The target was an mRNA interferase from Actinomycetes, possibly a single domain of the protein, and the binder was a nanobody (VHH).

Target sequence: MGVGRVDMTPRPITGEIWWAQPDSTVGREQFGRRPVLIVSNEQYHQVVTTLVITVPLTTTDRGWSNHVRVCPEGLGRASFAMTEQVRTISRQRLVERIGRVDSQTMAEVRMWISDWIR

Starting nanobody sequence: DVQLVESGGGLVQPGGSLRLSCAYSGSSSIIDEMDWYRQAPGKERELVAGIDLWDADYADSTNYADSVKGRFTISRDSAKNTVYLQMNSLKPEDTAVYYCNAEVWEGLLDYNYWGQGTQVTVSS

Modelled complex:
Amino acid sequence: MGVGRVDMTPRPITGEIWWAQPDSTVGREQFGRRPVLIVSNEQYHQVVTTLVITVPLTTTDRGWSNHVRVCPEGLGRASFAMTEQVRTISRQRLVERIGRVDSQTMAEVRMWISDWIR
Amino acid sequence: DVQLVESGGGLVQPGGSLRLSCAYSGSSSIIDEMDWYRQAPGKERELVAGIDLWDADYADSTNYADSVKGRFTISRDSAKNTVYLQMNSLKPEDTAVYYCNAEVWEGLLDYNYWGQGTQVTVSS
């Protein structure tokens, strides 16, 4: 029968913010972790089990409407989701959940991503 | 700690070119983002250009203020731990002290490091 094991595989949910690591730091200390916002939906997560679609955050306020302001509890300051930099990354780059954004913020982020694509 | 040293400033005539360098050192942390700012006398410091360095799977992402787009180019040389700002078609309104800034995320904190600045003067 089955044997219970601790499962450390990341299980992201849309609207969550996670610390993510650089992919090419093989054999190095994992510094420079950066927050990303999970924008892929639950159907994507059920079908595409090794990837997530993300938007990276920056603390630099460039004054652009497509850099959507976010203030999650797990970050020490306001940040901006750079919607033009939407990226698909491996779930193994996800390190630790920080928090989540509210539904209004997610709607704005998704609207910008949709505008870039259609 | 990250130390930043700007160089390459100077006096240039309108229409001329300069290349600024920002050498970074002293950190075991991966620098996530580097930006150039400038400050003219009596004015607020303003963002000029930025380069996002963190994601090894994607090309560096660059951005520019509208006032310099098409004239300035930010780039990096990882082997030299240096970020460059190539400034072409310089105008008198580009006269300012130029500062580089590095953003580093370390644990739950973010840090911003600043250089001492380099003067650019465009004389008509």

The site spanned target strands bearing W19, R34, T58 and R87, loops bearing D23, R33, T60, R62 and Q85, and the helical residue R93. Numbering is sequential along each chain and follows no antibody scheme. All structures and binding changes described here were computed, and none was observed experimentally. Each round was compared with the parent, the best design up to that point.

Round 1 swapped E to M at position 33 in CDR1 and D to E at position 110 in CDR3, and came out ahead in the prediction. The starting nanobody had no reliable placement on the target, whereas this variant docked with M33 grazing target R34, R62 and Q85. Its E110 hydrogen-bonded to target T58 and T59, including the T59 backbone. The longer glutamate plausibly reached these polar groups more easily, although the two swaps could not be credited separately. Both were carried forward.

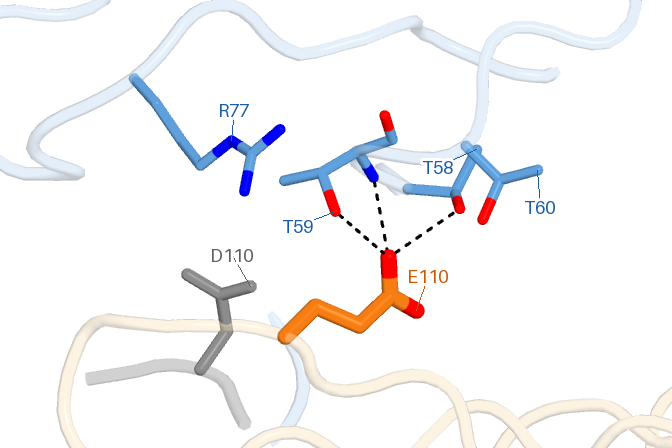
D to E at binder position 110 is shown near target T58, T59 and T60, with the old side chain gray, the new one orange and target residues blue. Each close-up shows one of several predicted models, with close polar atoms joined by dashes; only those that persist from model to model count as bonds in the text.

In round 2, D to S at position 52 in CDR2 was computed to be unfavorable. The parent's D52 had formed salt bridges with target R34 and R87 and rested against Q85. With serine, the complex no longer had a dependable geometry, suggesting that this parent relied on the charge to hold its place. The aspartate stayed.

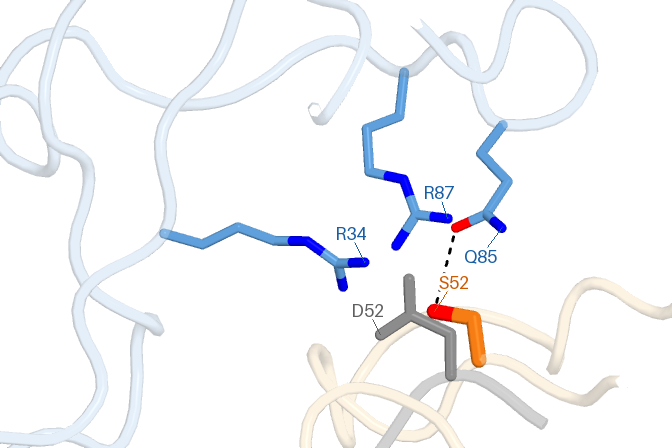
D to S at binder position 52 is shown with target R34, Q85 and R87.

Round 3 swapped L to E at both positions 108 and 109 in CDR3, and was predicted to boost binding. Binder E108 lay against target W19 as the leucine had, while E109 brushed target R77 where L109 had made no lasting contact. In CDR2, D55, A56 and D57 gained contacts with target D23. Extra negative charge may have suited the arginine-rich surface, though neither glutamate formed a salt bridge at this stage. This design became the parent.

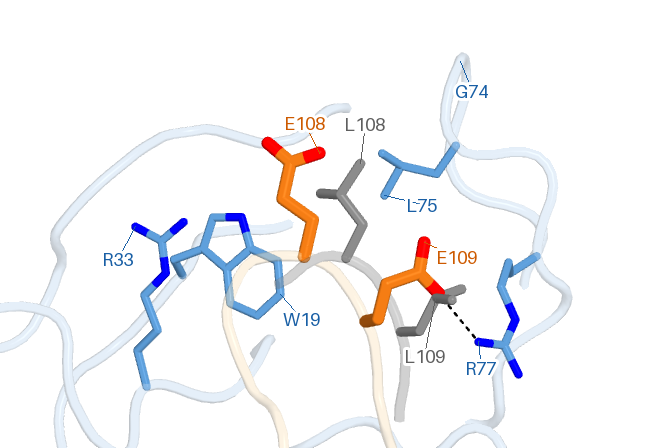
L to E at binder positions 108 and 109 is shown with target W19, R33 and R77.

Round 4, D to F at position 32 in CDR1, was disfavored by the calculation. The aspartate had contacted target R34, and the ring spread onto target G32 and R33 as well. However, binder E103 lost its salt bridge to target R62, and the backbone hydrogen bonds from binder A56 and D57 to target D23 disappeared. The bulky ring may have shifted the nanobody at the expense of these polar contacts, and it was not kept.

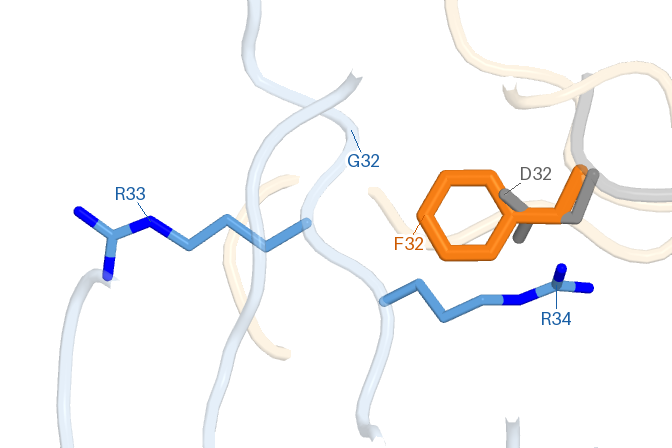
D to F at binder position 32 is shown with target G32, R33 and R34.

Round 5 combined D to S at position 32 with N to H at position 112 in CDR3, and the predicted effect was positive. Binder S32 kept the contact with target R34, while H112 hydrogen-bonded to target T60, which the asparagine had only skimmed. Binder I30 also settled against target F31. The histidine bond offered a plausible explanation, but its share could not be separated from that of the serine. Both swaps entered the parent.

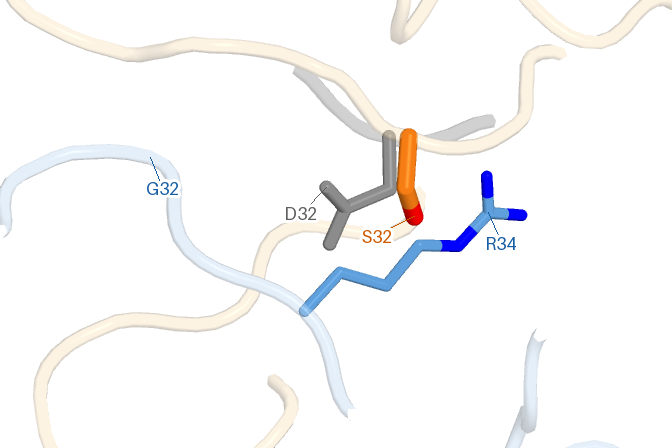
D to S at binder position 32 is shown with target G32 and R34.

Round 6 swapped I to G at position 30 in CDR1 and S back to D at position 32, and came out behind in the prediction. Binder I30 had nestled against target P22, F31 and G32, whereas glycine made only glancing contact with target Q30 and G32. Position 32 touched target R34 with either residue, and binder D55 and A56 lost contacts with target D23. Lost hydrophobic packing was a likely cost, although the aspartate may have contributed. The parent was retained.

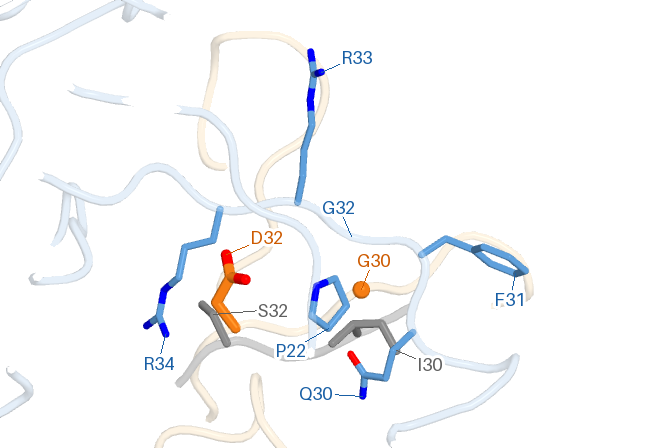
I to G at binder position 30 and S to D at position 32 are shown with target P22, F31, G32 and R34.

In round 7, M to F at position 33 together with D to S at position 52 was predicted to diminish binding sharply. Binder F33 pressed on target R62 and M82, which the methionine had touched lightly, and S52 exchanged the salt bridges to target R34 and R87 for a hydrogen bond to Q85. Other contacts rearranged, with binder W54 and D55 losing hydrogen bonds to the target backbone. This round alone could not assign the loss to either swap, and neither was adopted.

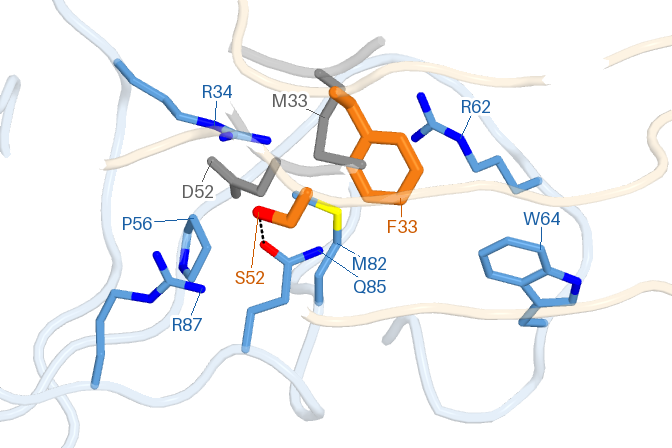
M to F at binder position 33 and D to S at position 52 are shown with target R34, R62, M82, Q85 and R87.

Round 8 paired D to E at position 52 with D to G at position 57, both in CDR2, and was computed to be unfavorable. Binder E52 still paired with target R34 but lost R87 and Q85, so preserving the charge did not preserve the contacts. Glycine removed a like charge near target D23, but the backbone hydrogen bond to that residue went too, perhaps because the loop became more flexible. The parent was unchanged.

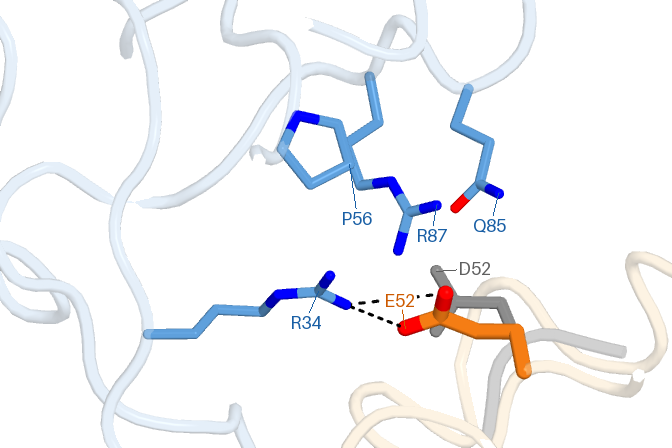
D to E at binder position 52 is shown with target R34, Q85 and R87.

Round 9 made the swap of D to S at position 52 alone, and it was favored by the calculation. Serine gave up the salt bridges to target R34 and R87 and hydrogen-bonded to Q85. Binder E103 now paired with target R34, M33 rested on target R62, and framework N63 bonded to target E84, although W54 and D55 lost bonds to the target backbone. Unlike the parent in round 2, this one may have had enough other anchors to spare the aspartate. The variant differed from that of round 7 only at position 33, which implicated phenylalanine in that large predicted loss. S52 was carried forward.

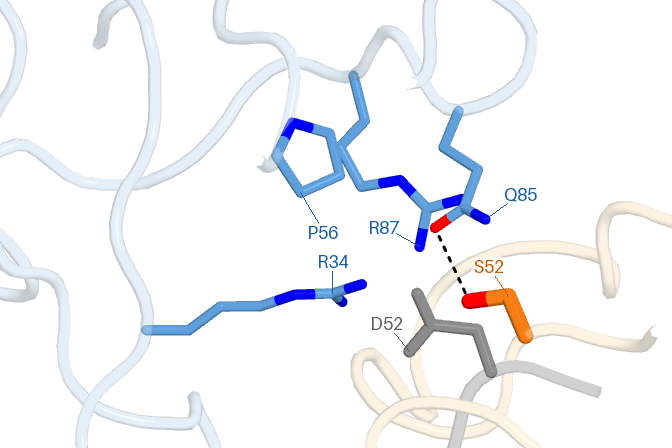
D to S at binder position 52 is shown with target R34, P56, Q85 and R87.

For round 10, D to N at position 35 in CDR1, the predicted effect was strongly negative. The salt bridge to target R62 was reduced to a hydrogen bond, while binder M33 lost its contact with R62 and binder E103 its pairing with target R34. Because asparagine is nearly the same size as aspartate, the result pointed to the charge as the important property. D35 was retained.

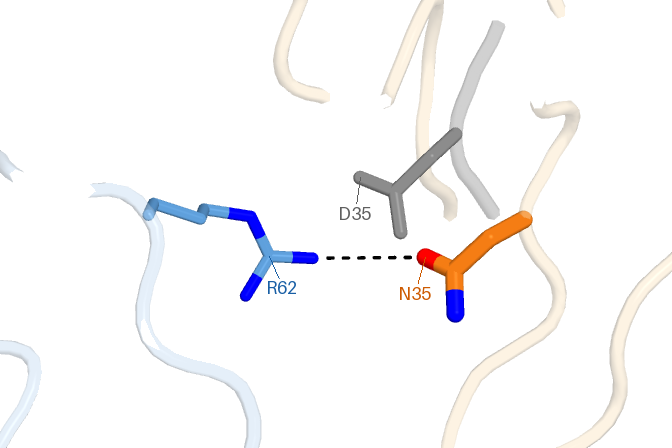
D to N at binder position 35 is shown with target R62.

Round 11 swapped S to W at position 32 and E to Q at position 103 in CDR3, and came out far behind in the prediction. Tryptophan extended from target R34 onto T58 and M82. Binder Q103 hydrogen-bonded to target T58, T60 and R62 but could not reproduce the glutamate's salt bridges to R34 and R62. Either the lost charge or the bulk at position 32, which recalled round 4, could have been responsible. Both swaps were discarded.

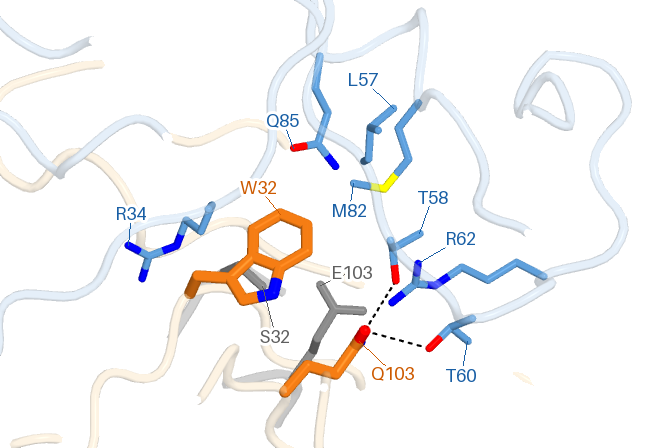
S to W at binder position 32 and E to Q at position 103 are shown with target R34, T58, T60, R62 and M82.

Round 12, D to Y at position 35 with Y to D at position 58 in CDR2, was heavily disfavored by the calculation. Binder Y35 lay against target R62 and hydrogen-bonded to it, but the salt bridge was gone. Binder D58 gained a salt bridge to target R87 in place of the tyrosine's packing on that residue and its bond to the T88 backbone. The outcome was consistent with a need for charge at position 35, while the effect at position 58 remained unresolved. The parent stood.

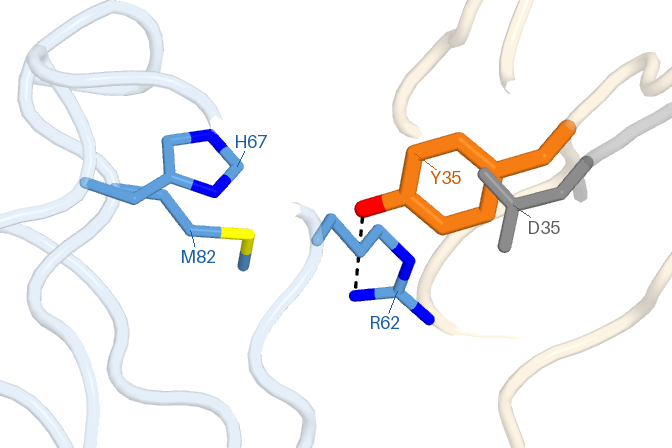
D to Y at binder position 35 is shown with target R62, H67 and M82.

Round 13 swapped D to N at position 57 and E to G at position 108, and was neutral in the prediction. Glycine surrendered the salt bridge to target R33 and most of the contact with W19. The swaps also removed like-charge encounters, between binder D57 and target D23 and between binder E108 and target E96. These gains and losses may have canceled, and the parent was kept.

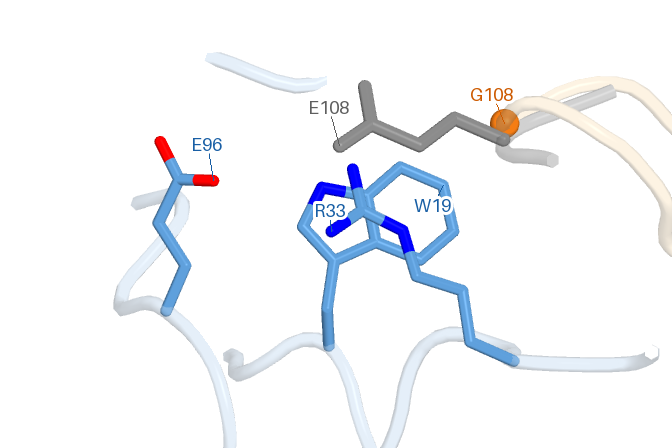
E to G at binder position 108 is shown with target W19, R33 and E96.

In round 14, M to N at position 33 with S to M at position 52 was computed to be highly unfavorable. Binder N33 hydrogen-bonded to target R34 instead of resting on R62. Binder M52 contacted target P56 and Q85 but lacked the serine's hydrogen bond, and binder N63 lost its bond to target E84. The larger residue at position 52 may have crowded this area, though its effect was not isolated. Neither swap was retained.

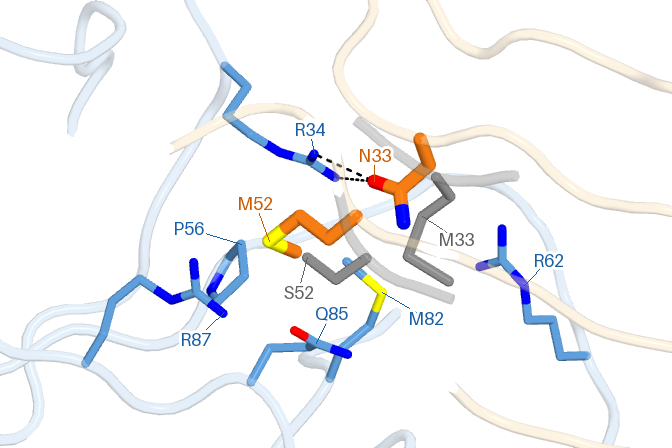
M to N at binder position 33 and S to M at position 52 are shown with target R34, P56, R62 and Q85.

Round 15 swapped G to W at position 107 and E to T at position 110, both in CDR3, and was predicted to diminish binding greatly. Tryptophan touched target Q30, but the glycine's backbone bond to target R33 was lost. The shorter, uncharged threonine still rested on target T59 without any of the glutamate's hydrogen bonds to T58, T59 and T60. Together the swaps probably loosened the hold of CDR3, and they were not kept.

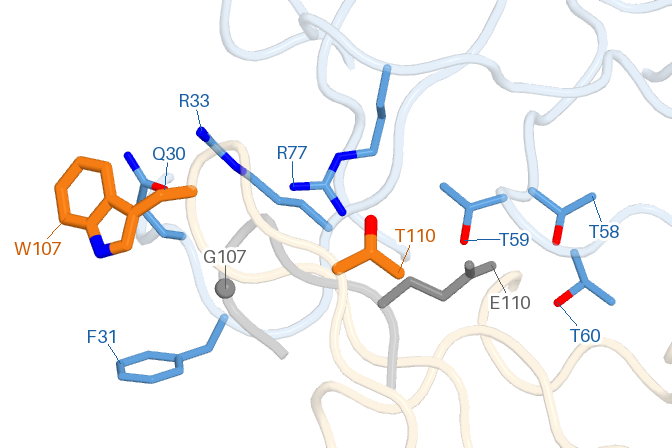
G to W at binder position 107 and E to T at position 110 are shown with target Q30, R33, T58, T59 and T60.

The best design overall was that of round 9, which carried S32, M33, S52, E108, E109, E110 and H112. It came out far ahead of the starting nanobody in the prediction, and its interface was modeled with confidence.

Final nanobody sequence: DVQLVESGGGLVQPGGSLRLSCAYSGSSSIISMMDWYRQAPGKERELVAGISLWDADYADSTNYADSVKGRFTISRDSAKNTVYLQMNSLKPEDTAVYYCNAEVWEGEEEYHYWGQGTQVTVSS

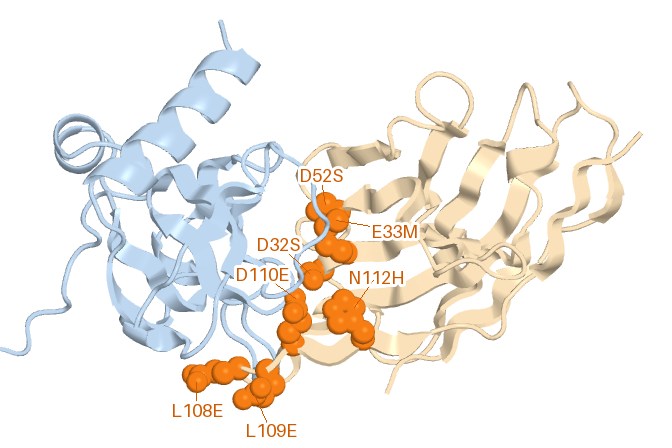
The whole final complex is shown with the target pale blue, the binder pale orange and side chains that differ from the start as orange spheres.

Overall, the predictions favored a binder that met the target's arginines with well-placed acids. The clearest case was binder D35 against target R62. Binder E103 paired with target R34 and R62, and binder D55 with target R87 and R93. Binder E110 and H112 supplied hydrogen bonds along target T58 to T60, and G107 bonded to the backbone of target R33. Nonpolar contact came from binder I30 on target F31, M33 on target R62, W54 against target A20, P22 and V36, and W105 against target W19 and P35, although neither tryptophan was varied.

The calculations preferred small residues at binder positions 32 and 52, with serine at 52 favored only once the rest of the interface had developed. They argued against removing the charge at position 35 and against aromatic residues at positions 32 or 33. With less certainty, because the swaps were paired, they also disfavored trimming I30, neutralizing E103, shortening E110 or enlarging G107. Extra contact area from a bulky side chain repeatedly failed to improve predicted binding when salt bridges or hydrogen bonds were lost alongside it.